The target was 2-hydroxychromene-2-carboxylate isomerase from Gammaproteobacteria.

Target sequence: MTTAIDYYFTSLSPYAYLGHNTFTSLAEQHKTAINYKPIKLPKLFAVLGVLPVKQRLQARQDYRLIELARWSTKRKLTLNLQPAFFPADPGLADRCTIVLQQAGQAVSEFVANVLAACWAKDQNIADEAVIRQILTSLNLDADGVVQQALSAEIEAIYESNTVDAIEKGVLGVPTYVYQNEPFWGQDRLDLLNDKLAG

Starting minibinder sequence: QEEEEEEEEEKIEKLLKEIKKIIEEAEEVYEENGGKYEQYLDKMYYYQMYTDLSDYEALKELKEKLEEILEELLKAVQ

Here is the predicted structure of the unmutated complex.
Amino acid sequence: MTTAIDYYFTSLSPYAYLGHNTFTSLAEQHKTAINYKPIKLPKLFAVLGVLPVKQRLQARQDYRLIELARWSTKRKLTLNLQPAFFPADPGLADRCTIVLQQAGQAVSEFVANVLAACWAKDQNIADEAVIRQILTSLNLDADGVVQQALSAEIEAIYESNTVDAIEKGVLGVPTYVYQNEPFWGQDRLDLLNDKLAG
Amino acid sequence: QEEEEEEEEEKIEKLLKEIKKIIEEAEEVYEENGGKYEQYLDKMYYYQMYTDLSDYEALKELKEKLEEILEELLKAVQ
């Protein structure tokens, strides 16, 4: 029996965007299921004492932009370094991801489209109309998904994912956990691939 | 030059105190309502997380956004 990969991320992460296609292809190649676990990143950072990007040294912020551009080229993905609607609250998109995973419906495609909406298409993922458009484009019940995303049940799961990430020592997003071994960052997907192969 | 730096620092300090008060008010409303409205706090924390807290104009924008979110929260609890 194959253990699933626990995938800790948020829809606002440019590194989740850069890695998504590579990650889902690796999981498919190894017939390994993905448990999508979006988390509340501000709560994780508060517990870890990690400074958010805009509060870090300028040299670190500058290097992050270099790395984003570098990986955009390597992954052959369009990435806008200065998206028009940033910051954007990823909360509805992340909650919709949880709903779709529970229903066994198009989770990978939804996550890919939300990440691209922010980082490639200059769309505002905090805007419910944008999220509804993505759901509808995937032939999903936008009204039902959005309604369920606002439920207390989904809120509890979103919070539980965040607590779970803290307990497992997640340091940032995206993080892929396989057999209790964390791989932090889309730039470590080759190492995850090695683990899945073995 | 020194006087300008001190004046800007005072403006930033005032905005940070005002922002803290807005967040604290939202947290009080959240506690009074048993956590049903946590998404409004999450939104505030996301906007705060992505704001350069040493930039006066960025703090003005943050304050305005947080005031808007607080108003939405207060309407939601009615």

Every structure and binding outcome here was computed, and none was measured in an experiment.

The first design carried M49Y, in the binder's second helix, and the verdict was a predicted loss against the start. Methionine had nestled against the target's L41, P42, F45 and P52. Tyrosine kept most of that and hydrogen-bonded to the backbone of target L51, but let go of L41. Binder Y46 also lost L41, and binder Y45 lost P42, suggesting that the rigid ring disturbed its neighbours. The starting design remained the current lead.

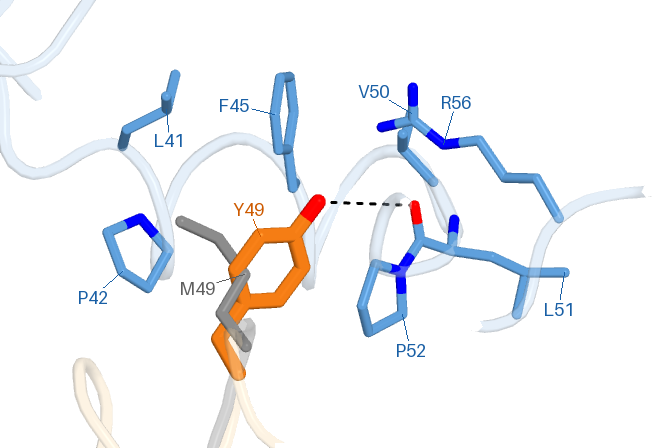
M49Y, with the old side chain in gray, the new one in orange and target residues, including L41, P42, F45, L51 and P52, in blue. The close-ups each come from a single predicted structure, whose polar contacts are dashed; the text follows the consensus of the predictions, so the two can differ.

E38A, earlier in the same helix, was expected to strengthen the complex. Glutamate had formed salt bridges with the target's K40 and K43, but also sat near its negatively charged E155 and E159. Alanine simply rested against E155. Relief from that repulsion probably outweighed the lost salt bridges, and this design became the current lead.

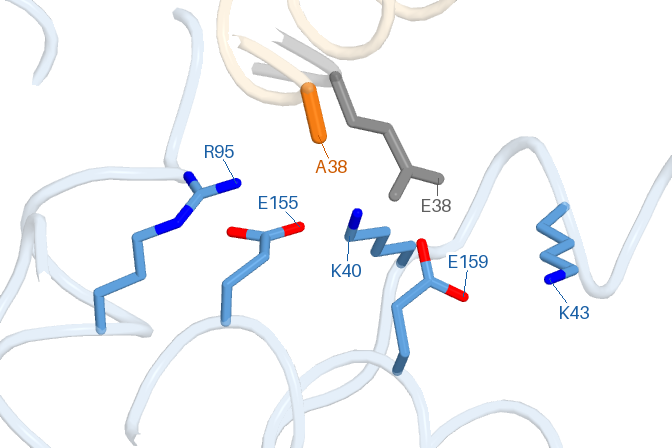
E38A among target residues K40, K43, E155 and E159.

D52Y appeared to impair predicted binding. In the loop after the second helix, aspartate had only grazed the target's K54, whereas tyrosine lay against it. Meanwhile, binder Y46 lost contact with target L41. The added loop contact apparently did not repay its cost, and aspartate stayed.

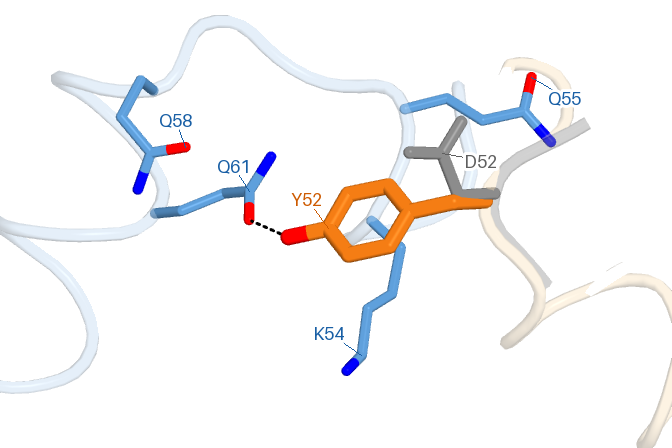
D52Y beside target residues K54, Q55, Q58 and Q61.

Judged against the current lead, a design combining D42E, Y46N and T51Y had a far looser predicted hold. Binder D42 had formed salt bridges with the target's K40 and R95, binder Y46 had sat among its L12, L41, P42 and P90, and loop residue T51 had hardly reached it. The new design could not be placed reliably. Losing the aromatic ring at 46 was a plausible cause, but the changes could not be separated, and all were dropped.

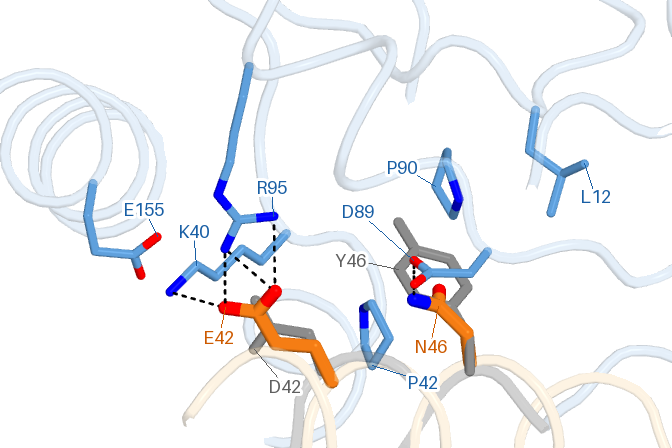
Y46N and D42E with target residues including L12, K40, P42, P90 and R95.

By the model's reckoning, M49R made a far weaker binder than the current lead. Arginine touched the target's P42, F45 and P52 and hydrogen-bonded to its V50 backbone, but both this position and binder Y46 lost target L41. A charged group was probably a poor match for such a nonpolar patch, even with a hydrogen bond on offer.

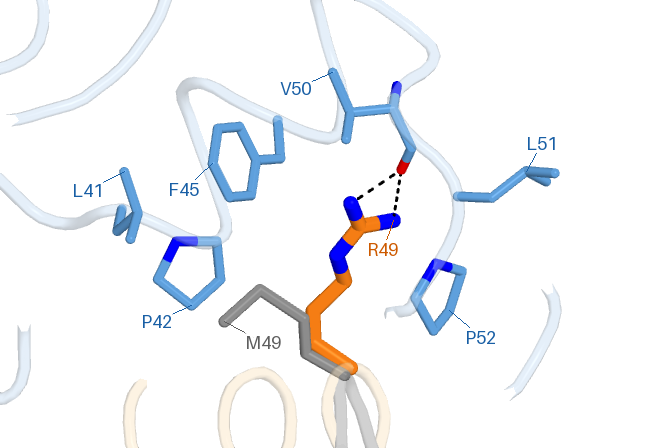
M49R with target residues L41, P42, F45, V50, L51 and P52.

When Q39Y, D42W and M49L were introduced together, predicted binding weakened sharply. Binder Q39 had only skimmed the target's D89 and R95, while D42 had supplied salt bridges and M49 nonpolar packing. No trustworthy arrangement emerged for their replacements. Swapping a small acid for bulky tryptophan may have hurt, though this design could not show which change was responsible.

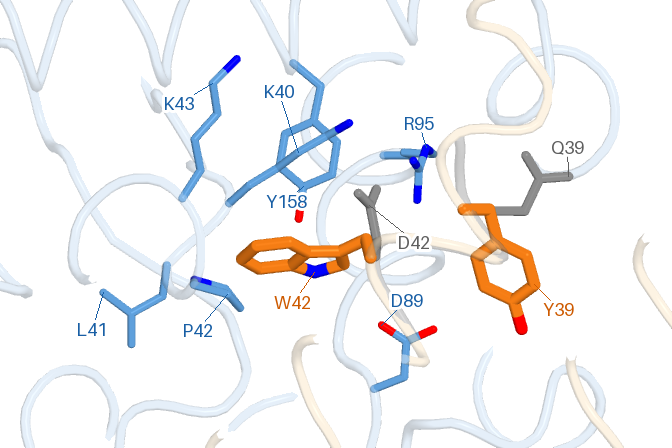
D42W and Q39Y laid onto the earlier design's pose, near target residues including K40, K43, D89 and R95.

Next came T51D, and the computed verdict was neutral. Threonine had brushed the target's K54 and Q55, and aspartate was similarly distant from its P52 and K54. Elsewhere, binder L53 gained contact with target P52, while binder Y46 lost its packing and backbone hydrogen bond with target L41. These shifts may have cancelled out, and the current lead kept threonine.

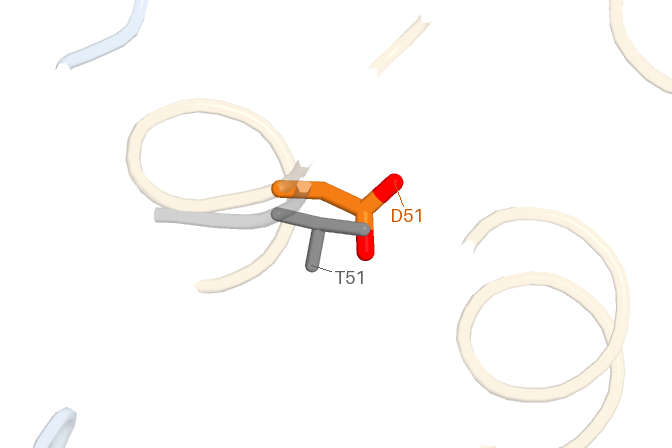
T51D, with no target residue close enough to be drawn.

Q39D was expected to weaken the complex. Neither glutamine nor aspartate made much contact with the target's D89 and R95, although binder Y46 again lost target L41. An acid near D89 might have been unwelcome, but the contacts did not clearly explain the result.

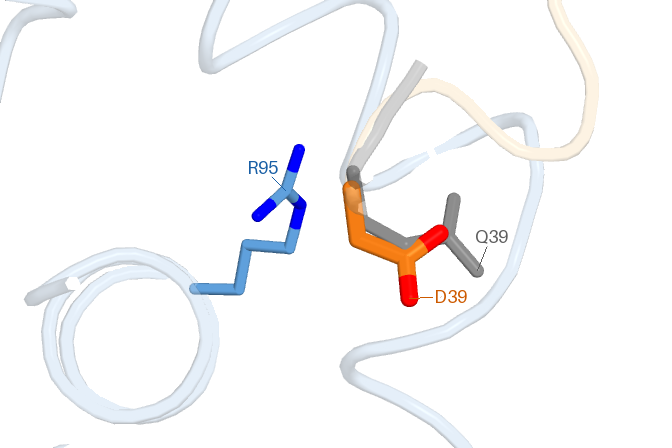
Q39D beside target residue R95.

A38N appeared to impair binding in the model. Asparagine kept alanine's contact with the target's E155 and added a hydrogen bond to it, so the contacts alone offered no reason for the loss. In general, a polar side chain must give up bonds to water to make such a bond, which can erase the benefit. Alanine stayed.

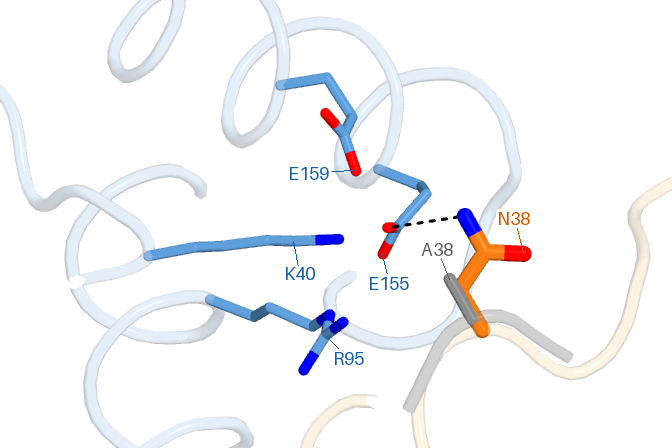
A38N with target residues K40, R95, E155 and E159.

Compared with the current lead, the M49G design had a looser predicted hold. Methionine had covered the target's L41, P42 and F45, while glycine, with no side chain, made only glancing contact with its P52, V53 and K54. Binder Y46 lost target L41 as well. Leaving the nonpolar patch uncovered was the likely cost.

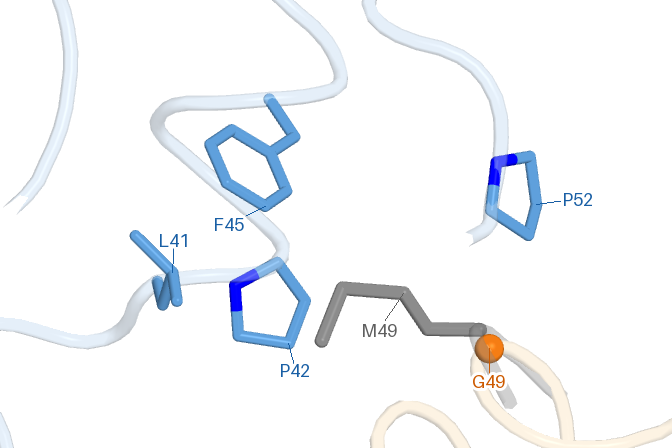
M49G facing target residues L41, P42, F45 and P52.

The model rated D42Y a far weaker binder than the current lead. Aspartate had lain against the target's K40 and paired with the positive charges of K40 and R95, despite having target E155 nearby. With tyrosine, no dependable bound structure was found. Because this change came alone, it pointed directly to position 42, where the negative charge, the small size or both seemed important.

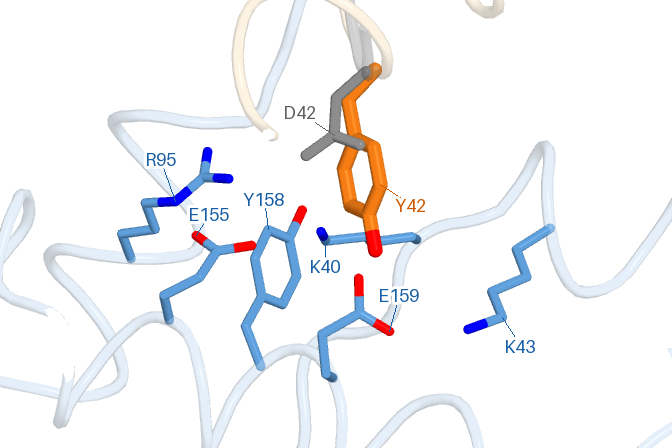
D42Y laid onto the earlier design's pose, near target residues including K40, R95 and E155.

With Y46F introduced, predicted binding improved. Tyrosine had touched the target's L12, L41, P42 and P90 and hydrogen-bonded to the L41 backbone. Phenylalanine gave up that bond and settled against target L12, P87, A88, D89 and P90. Next door, binder Y47 gained packing and a backbone hydrogen bond with target D89. Removing the hydroxyl seemed to let the ring fit more closely along this target loop. The design, now carrying E38A and Y46F, became the current lead.

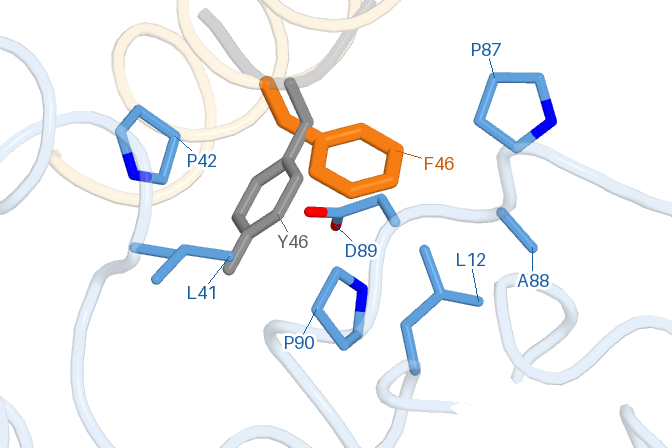
Y46F with target residues L12, L41, P42 and the stretch from P87 to P90.

A38Y, D42S and M49V were assessed together, and the verdict was a large predicted loss. Before the changes, binder A38 had touched target E155, D42 had paired with target K40 and R95, and M49 had covered the patch around target F45. Afterwards, the binder's position was too uncertain to read contacts from. The result fitted the earlier losses on replacing D42, though the other changes could have contributed.

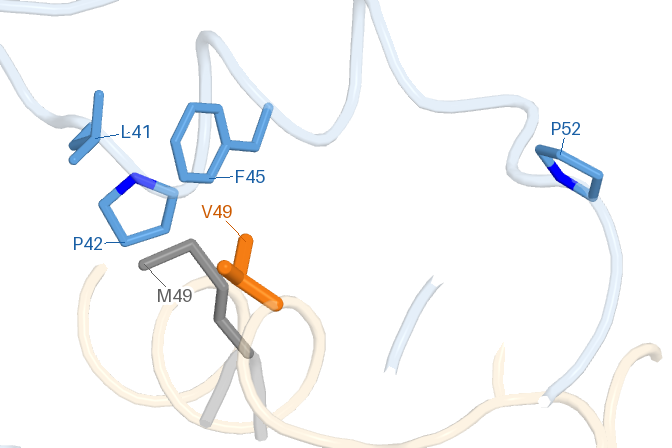
M49V with target residues L41, P42, F45 and P52.

The combination of A38R, Q39Y and M49Y was expected to strengthen the complex. Glutamine at 39 had scarcely reached the target's R95 and L150, whereas tyrosine lay against G91, L92, R95 and L150. Tyrosine at 49 kept target P42, F45 and P52, lost L41 and hydrogen-bonded to the V50 backbone. Arginine at 38 still touched target E155, although it brought a positive charge near target K40.

Nearby, binder F46 gained target P42 and binder Y47 lost target P87, while binder Y50 traded target L12 and F86 for P52. The new packing at 39 was an appealing explanation, but no change could be credited individually. M49Y had hurt when made alone in the starting design, so either its new surroundings suited it better or the other changes outweighed its cost. All three were carried into the current lead.

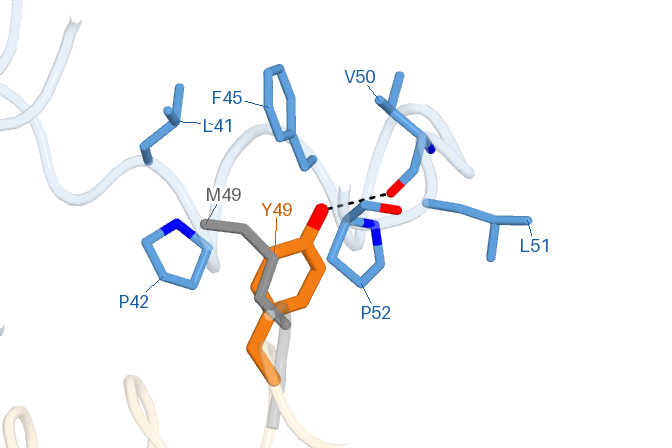
M49Y with target residues including P42, F45, V50 and P52.

D52E appeared to have essentially no effect on predicted binding. Both acids rested against the target's Q55, so lengthening this loop side chain found no new partner. Aspartate was retained.

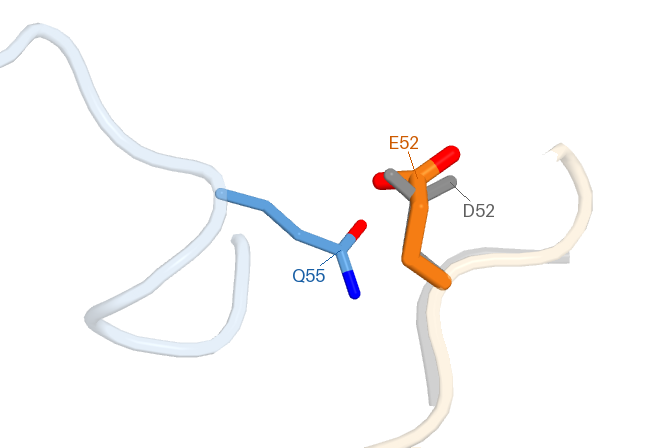
D52E beside target residue Q55.

Set against the current lead, a design with F46Y, Y50R and D55Y had a far looser computed hold. Binder F46 had fitted against the target's L12, P42 and P87 to P90, binder Y50 had touched its P52 and P87, and loop residue D55 had no consistent partner. The model could not settle on a placement for the new design. Restoring the hydroxyl at 46 and putting a charge against prolines may both have hurt, but their effects were not separated from that of D55Y.

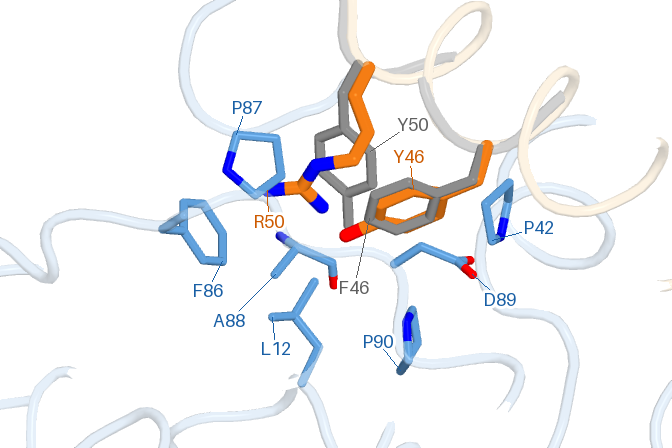
F46Y and Y50R laid onto the earlier design's pose, with target residues including L12, P42, P87 and P90.

By the model's estimate, Y39F made about as good a binder as the current lead. Phenylalanine kept the contacts with the target's L92, R95 and L150 and lost only G91. This suggested that the ring did the useful work here and the hydroxyl added little. Tyrosine stayed.

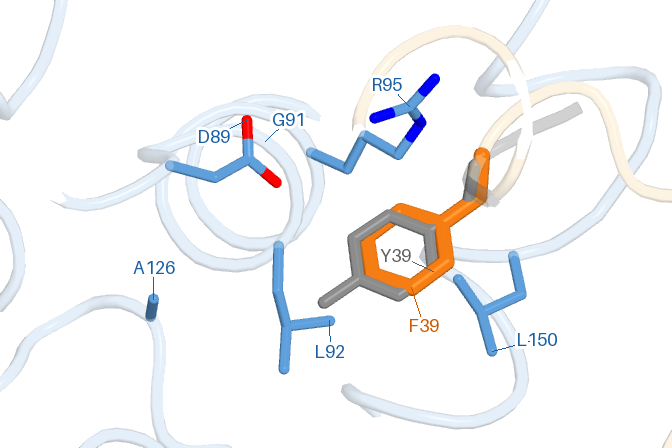
Y39F with target residues including G91, L92, R95 and L150.

When R38M, Y47Q and Y49R went in together, predicted binding fell steeply. Methionine at 38 still touched the target's E155 and removed the like charge near its K40. Glutamine at 47, however, lost both the packing and the backbone hydrogen bond with target D89. Arginine at 49 kept the bond to target V50 but lost F45. Binder Y39, K43 and F46 also lost target G91, D89 and P42, respectively. Arginine at 49 had already fared badly alone, though here the damage may have been shared, and none of the changes was kept.

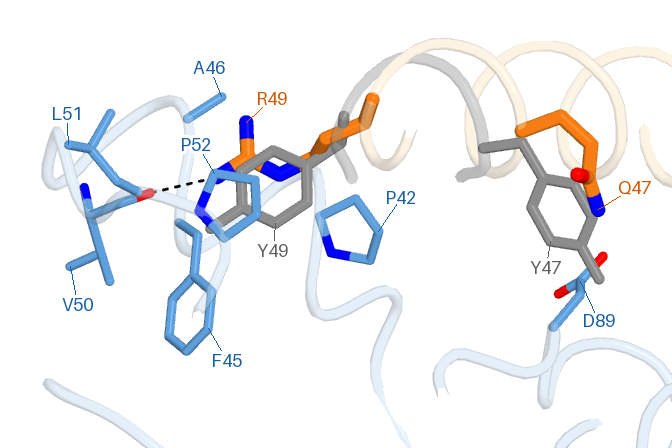
Y49R and Y47Q with target residues including P42, F45, V50, P52 and D89.

The best design overall was the one that added A38R, Q39Y and M49Y to the lead carrying Y46F. It differed from the start by E38R, Q39Y, Y46F and M49Y, had a confidently modelled interface and was predicted to bind far better.

Final sequence: QEEEEEEEEEKIEKLLKEIKKIIEEAEEVYEENGGKYRYYLDKMYFYQYYTDLSDYEALKELKEKLEEILEELLKAVQ

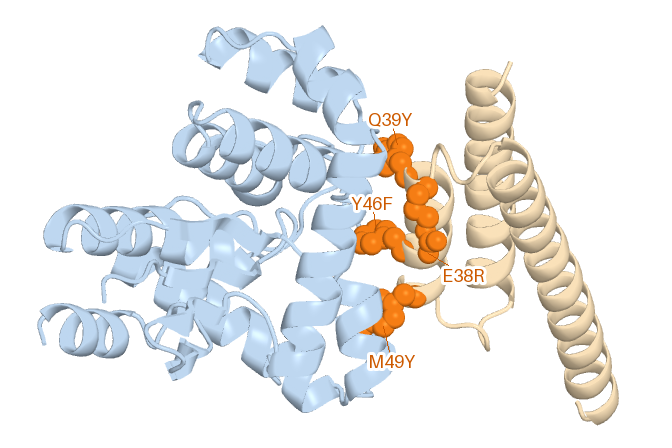
The whole final complex, with the target in pale blue, the binder in pale orange and the side chains that differ from the start as orange spheres.

For this target, the predictions favored a helix presenting aromatic side chains alongside a small acidic anchor. That anchor was binder D42, paired with the target's K40 and R95. Every design that replaced it fared far worse, although only D42Y tested the position alone. At binder position 46, phenylalanine was preferred to tyrosine against target L12 and the loop from P87 to P90. Beside it, binder Y47 held the backbone of target D89 and binder Y50 lay against target P52 and P87, though neither was changed in isolation.

Binder position 39 accepted tyrosine or phenylalanine against target L92, R95 and L150. Position 49 seemed to need a large, uncharged side chain over target P42, F45 and P52, with methionine beating each single replacement and tyrosine succeeding only in combination. At 38, next to target E155, alanine was favored over glutamate and asparagine, and arginine worked as part of that same combination.

The predictions argued against acids at binder positions 38 and 39, arginine or glycine at 49, and giving up D42. Changes at loop positions 51 and 52 brought no gain. An extra hydrogen bond was also a poor guide, since several designs gained one and lost predicted affinity, while Y46F gave one up and improved as the contacts around it rearranged.